Biochemist: A phenylalanine on one of the target's strands lies beneath the nanobody's CDR2, in a site lined by hydrophobic side chains and charged loops. The target is an acetyltransferase (GNAT) domain-containing protein from Chitinophaga.

Its sequence is: MKVLFETARLQVRTLAATDDAFILELLNTPSWLQYIGDRQIRTLADAQRYIMNNLLRLYAEQGYGAWVAVLKETGNAIGICGLFKRKYLDQPDIGFAFLPQAEGLGYGYEAATGTVEYSRQNFPFPACLPLHSQIITALYVC

The starting nanobody is: QVQLVESGGGLVQVGGSLRLSCVVSGSVSDDYDIGWYRQAPGKRREMVADIVLGLFIFYAGSVKGRFTISRDNAKKTSYLQMNNVKPEDTGVYYCRLDDDDEYWGQGTQVTVSS

Predicted structure:
């Protein structure tokens, strides 16, 4: 586990296998199941396997991926954010997804802004990464 | 071999709704990208909506708030719900899947009539 950056309210860090309960909750929200799709992750063991086989693998393959947004006030994971390579583009894009109780409080925008700033300082991308991410916040509002 | 079959295109009145479907057959990983692209006559194919790595959804600015992409993993199907359609939404809509290799469907025509 590695802390990447902080914002006013958030600490953004790498995923760990111990984020299983958070990932299980996130991937089973009604909006996730309806729009993103049901991956049939039902147990903590399922979530751990998904973290290890799918999410952490991105770090090894490309040096970035899905990161955890932790609310500093509570110490709780409340969402994911990070960089994701879209294979039809030469540059990664920014995504985020937050638990329903964390939506509407500006956390998605705060996390995305911090991710842009962190990425400009730590990766050799030539252009500013645009704020295209409206993923779970957009699903919640829609 | 991965195959994509679009359906649901047709004629729709301005302000109306249409739902496109893309059925995926063949062997794919759990982390493929799937999305909808469109091409109007004389224009380049453009992204409309995309589900990336089974984690994130992206929309073109021109359709945000009107179109909704979704994915039913049990049916291996992606949907594009098109609401409040406009004349500029007319074009051929293609399903695209990216899983190590890129795959396209044959396209389905959407025509918005005034």
């Amino acid at each position: 586990m590695k802390v990447l950056f902080e914002t006013a309210r958030l600490q953004v860090r790498t995923l760990a296998a111990t984020d299983d309960a958070f990932i299980l909750e996130l991937l089973n929200t009604p909006s996730w199941l309806q729009y993103i799709g049901d991956r049939q992750i039902r147990t903590l063991a399922d979530a751990q396997r998904y973290i290890m086989n799918n999410l952490l693998r991105l770090y090894a393959e490309q040096g970035y991926g899905a990161w955890v947004a932790v609310l500093k006030e509570t110490g709780n994971a409340i969402g994911i954010c990070g960089l994701f390579k879209r294979k039809y583009l030469d540059q990664p894009d920014i995504g985020f997804a937050f638990l329903p109780q964390a939506e509407g409080l500006g956390y998605g925008y705060e996390a995305a802004t911090g991710t842009v700033e962190y990425s400009r300082q730590n990766f050799p991308f030539p252009a500013c990464l645009p704020l295209h991410s409206q993923i779970i916040t957009a699903l919640y509002v829609c | 071999q991965v195959q994509l079959v679009e359906s649901g295109g047709g004629l729709v009145q301005v302000g109306g709704s249409l739902r496109l479907s893309c059925v995926v057959s063949g062997s794919v990983s759990d982390d493929y990208d799937i999305g909808w692209y469109r091409q109007a006559p004389g224009k380049r194919r453009e992204m409309v909506a995309d589900i990336v790595l089974g984690l994130f959804i992206f929309y073109a600015g021109s359709v945000k708030g009107r179109f909704t992409i979704s994915r039913d993993n049990a049916k291996k199907t992606s949907y594009l719900q098109m609401n409040n359609v406009k004349p500029e939404d007319t074009g051929v809509y293609y399903c695209r899947l990216d899983d190590d290799d890129e795959y396209w469907g044959q396209g389905t025509q959407v025509t918005v009539s005034s």

Structural biologist: Every structure and binding outcome here is computed, and none is measured. Numbering runs sequentially along each chain and follows no antibody scheme.

Biochemist: Should the binder mutant D30E be considered a downgrade from the starting design, our reference?

Structural biologist: No, it is predicted to be essentially a lateral move. D30, in CDR1, has a backbone hydrogen bond with target R39, while the longer glutamate only grazes that arginine. The bond appears to matter little, and the reference stays.

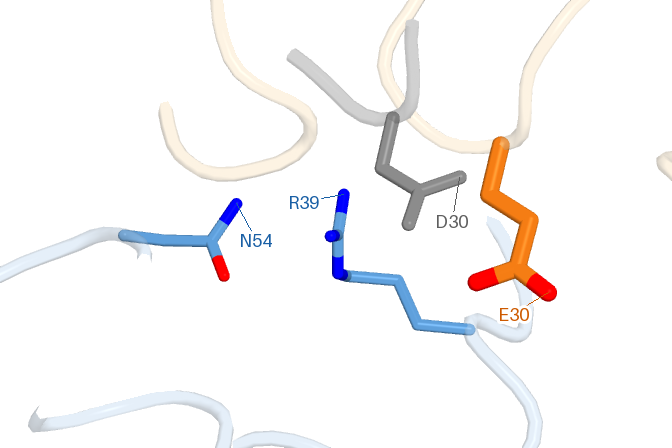
D30E beside target R39 and N54, with the old side chain gray, the new one orange and target residues blue. Dashes in these pictures mark polar contacts in a single prediction; the discussion ignores those that don't recur across predictions.

Biochemist: Would the F58K mutant lose its grip on the target?

Structural biologist: No, its grip is expected to tighten. In CDR2, F58 rests against target R86, D93, I94 and H132. The lysine lies against target F84 and D93 and forms a salt bridge with that aspartate. This pairing presumably outweighs the cost of having both K58 and binder R96 near the positive charge of target R86. F58K becomes the reference.

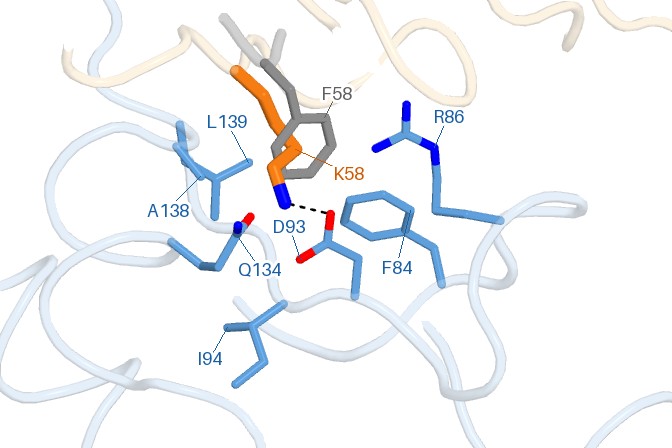
F58K with target F84, R86, D93 and I94.

Biochemist: How would you classify L53N: affinity-enhancing, affinity-reducing or neutral?

Structural biologist: Neutral, by prediction. The CDR2 leucine touches target F84. Asparagine keeps that contact and adds a backbone hydrogen bond with target R39, while binder L55 also reaches F84. Those gains may just offset the loss of hydrophobic surface. The reference keeps leucine.

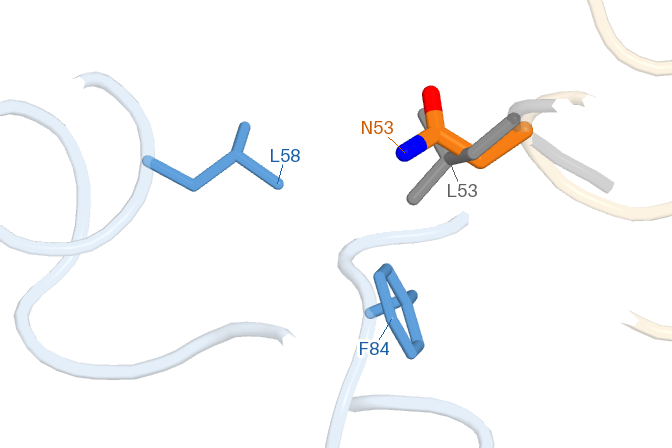
L53N with target L58 and F84.

Biochemist: In which direction does L55F push binding?

Structural biologist: Sharply downward, in the prediction. The binder's L55, in CDR2, nestles among the target's W32, L55 and I80. With phenylalanine, the nanobody cannot be placed reliably, so there are no new contacts to read. I infer that this hydrophobic pocket suits leucine's shape and has trouble housing a rigid ring. The mutation is dropped.

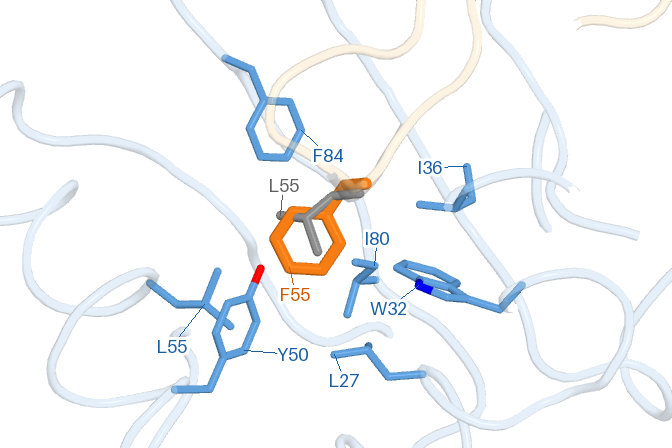
Binder L55F among target W32, I36, L55, I80 and F84.

Biochemist: Is K58F+D101G a downgrade from the reference?

Structural biologist: Yes, a large predicted downgrade. Phenylalanine returns to target R86, D93 and I94, and the salt bridge to D93 disappears. In CDR3, D101 only brushes target K87, and glycine makes no lasting contact. Undoing the favorable lysine probably explains part of the drop, but glycine may also loosen CDR3. Neither mutation is kept.

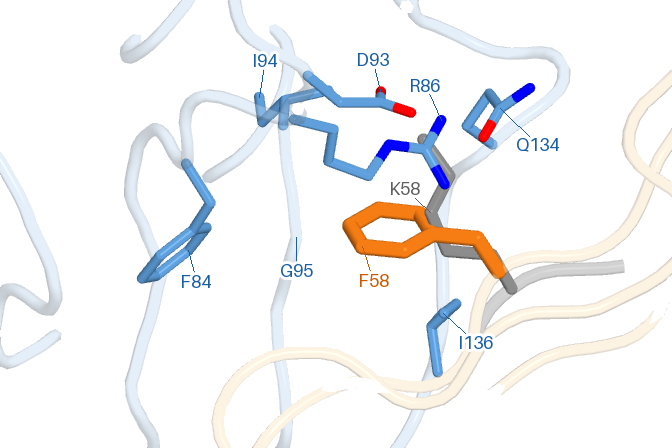
K58F with target F84, R86, D93 and I94.

Biochemist: Would I51Y+L55I loosen the nanobody's hold?

Structural biologist: Yes, its modelled hold weakens greatly. In the reference, CDR2 residue I51 leans on target I36, and binder L55 occupies the pocket by target W32 and I80. The mutant has no dependable binding arrangement. Tyrosine may be too bulky, or isoleucine's branch near the backbone may fit the pocket poorly, but the two effects cannot be separated. The reference stands.

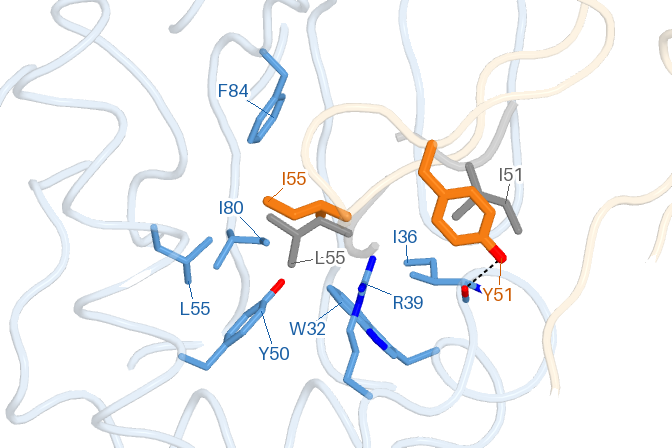
I51Y+L55I with target W32, I36, L55 and I80.

Biochemist: Does L53F+G54N enhance affinity, reduce it or leave it alone?

Structural biologist: It reduces predicted affinity. Within CDR2, F53 extends from target F84 to K85 and R86. G54 barely meets target W32, I36 and R39, whereas the new asparagine settles against R39. Elsewhere, binder D33 and D98 gain contact with target Y88, but binder D50 loses its salt bridge to target R86, and binder F56 leaves target I80. The added bulk may shift the loop, though neither mutation can be singled out. Both are set aside.

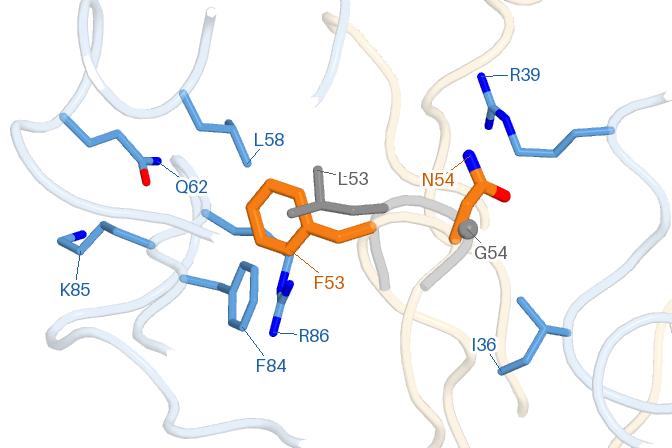
L53F+G54N with target R39, F84, K85 and R86.

Biochemist: Which way does I57Y move binding?

Structural biologist: Far downward, as computed. I57, in CDR2, sits against Y35 and I36 on a target helix. The tyrosine mutant yields no trustworthy placement. A compact aliphatic side chain probably fits against that helix better than a long aromatic one, and I57 stays.

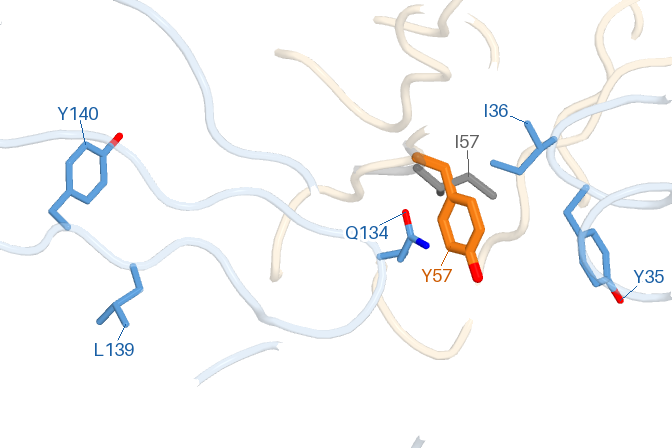
I57Y with target Y35, I36, L139 and Y140.

Biochemist: And should I57D count as a downgrade?

Structural biologist: Yes, a severe one in the prediction. Again no convincing complex emerges. Aspartate would take away the hydrophobic contact with target Y35 and I36 and put a charge in its place. Together with the tyrosine result, this suggests that both shape and nonpolar character matter here. The reference is unchanged.

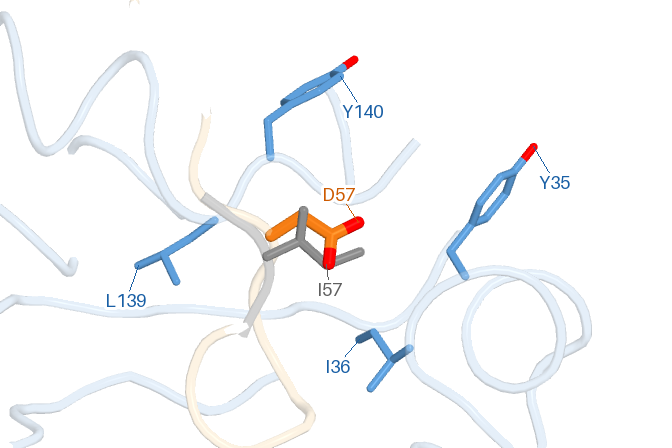
I57D laid onto the reference pose, with target Y35, I36, L139 and Y140.

Biochemist: If V52I were made, would it lose grip?

Structural biologist: No, its expected grip is about the same. Valine at this CDR2 position touches target F84 and R86, and isoleucine retains only R86. The extra carbon seems tolerated without offering anything, so valine remains.

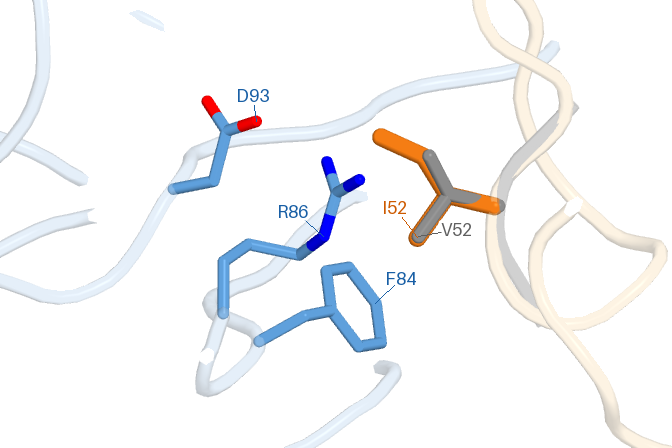
V52I with target F84, R86 and D93.

Biochemist: Where does D100E fall: enhancing, reducing or neutral?

Structural biologist: It is computed to be neutral. Either acid at this CDR3 position makes a backbone hydrogen bond with target K87, which is probably why side-chain length makes little difference. The reference keeps D100.

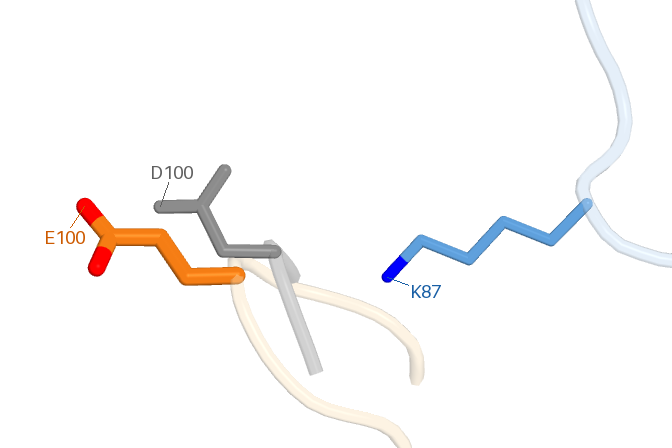
D100E beside target K87.

Biochemist: In which direction does L55E take binding?

Structural biologist: Steeply downward, according to the prediction. Leucine's seat among target W32, L55 and I80 gives way to an uncertain placement of the whole nanobody. Burying a carboxylate among nonpolar groups means stripping away its water with little in return, a likely cause here. Leucine is retained.

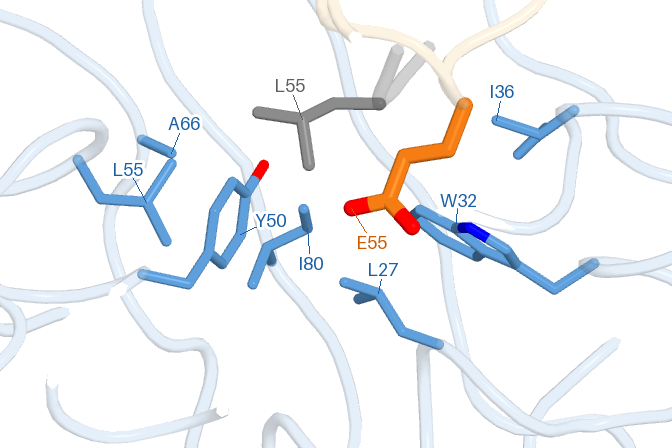
Binder L55E laid onto the reference pose, with target W32, I36, L55 and I80.

Biochemist: Would you call G54Q a downgrade from the reference?

Structural biologist: No, a predicted upgrade. Where glycine hardly reaches the target, glutamine lies against target R39. Binder L53 gains contact with target R86, and framework R71 with target I36 and G37. Binder D30 loses its hydrogen bond to R39 and binder D50 its salt bridge to R86, while binder R96 is no longer near R86's like charge. Closer packing and less repulsion plausibly outweigh the lost bonds. G54Q joins F58K in the reference.

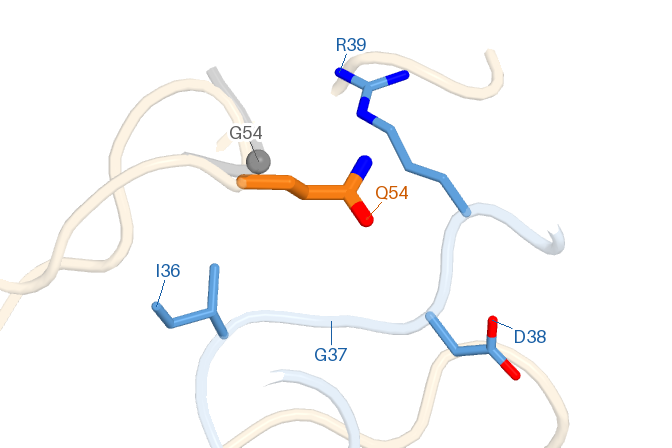
G54Q with target I36, G37, D38 and R39.

Biochemist: Would L53I+D99W lose its hold on the target?

Structural biologist: Yes, its hold is predicted to loosen a great deal. L53 now touches target F84 and R86 and has a backbone hydrogen bond with target R39. Isoleucine keeps only F84, although binder D50 regains its salt bridge to R86. In CDR3, D99 skims target K87, and tryptophan finds no stable partner. The lost CDR2 contacts, an unpartnered aromatic ring or both could be responsible. Neither mutation is carried forward.

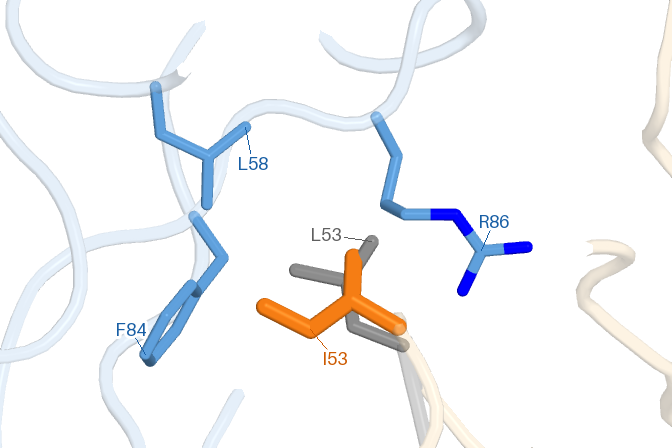
L53I with target L58, F84 and R86.

Biochemist: How would you classify the effect of D50Y+F56Y on affinity?

Structural biologist: Affinity-enhancing, as modelled. Both positions are in CDR2. Binder D50 hydrogen-bonds to target Y88, and its tyrosine replacement packs against that residue instead. Binder F56 lies on target F84, G95 and F96. Y56 keeps F84 and G95, gives up F96, and hydrogen-bonds to target D93. An aromatic partner for Y88 and a hydroxyl for D93 both make chemical sense, but the credit cannot be divided. Both mutations enter the reference.

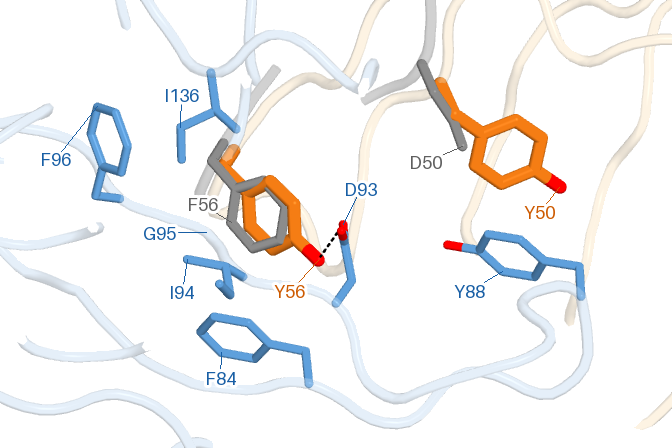
D50Y+F56Y with target F84, Y88, D93, G95 and F96.

Biochemist: Which design comes out best overall?

Structural biologist: The one carrying D50Y+G54Q+F56Y+F58K, all in CDR2. It is predicted to bind far better than the starting nanobody, and its interface is modelled with confidence.

Its sequence is: QVQLVESGGGLVQVGGSLRLSCVVSGSVSDDYDIGWYRQAPGKRREMVAYIVLQLYIKYAGSVKGRFTISRDNAKKTSYLQMNNVKPEDTGVYYCRLDDDDEYWGQGTQVTVSS

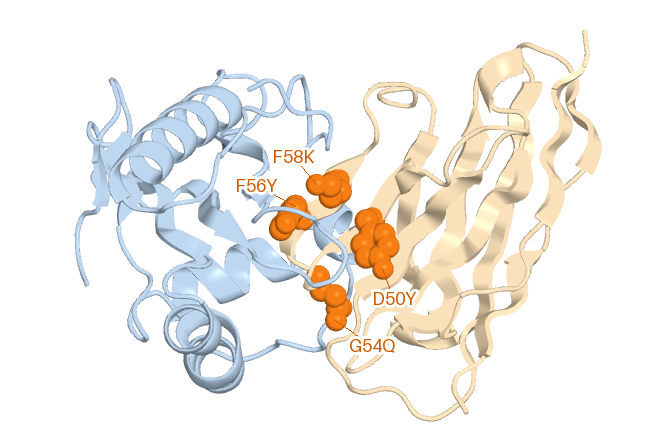
The final complex, with the target pale blue, the binder pale orange and side chains that differ from the start as orange spheres.

Biochemist: So what does this target want from a binder?

Structural biologist: The predictions favor an interface carried by CDR2, with closely fitted aliphatic anchors. These are leucine at binder position 55, in the pocket formed by target W32, L55, I80 and F84, and isoleucine at 57, against target Y35 and I36. Around them, they favor lysine at 58 to pair with target D93 and glutamine at 54 to lie along target R39. Tyrosines at 50 and 56 are favored as a pair, reaching target Y88 and D93 respectively.

Support comes from CDR1 residues D31 and D33, which pair with target R39 and R86, from framework T68, S70 and R71 along target Y35, and from CDR3 at target K87 and Y88. Conservative swaps at binder positions 30, 52 and 100 barely alter predicted binding, and the same holds for asparagine at 53.

The predictions argue most clearly against the aromatic and acidic replacements at the anchors: L55F, L55E, I57Y and I57D. They also disfavor I51Y+L55I, L53F+G54N, L53I+D99W and K58F+D101G as combinations. What they reward is keeping the hydrophobic anchors intact while giving the neighboring charged and polar target residues suitable partners.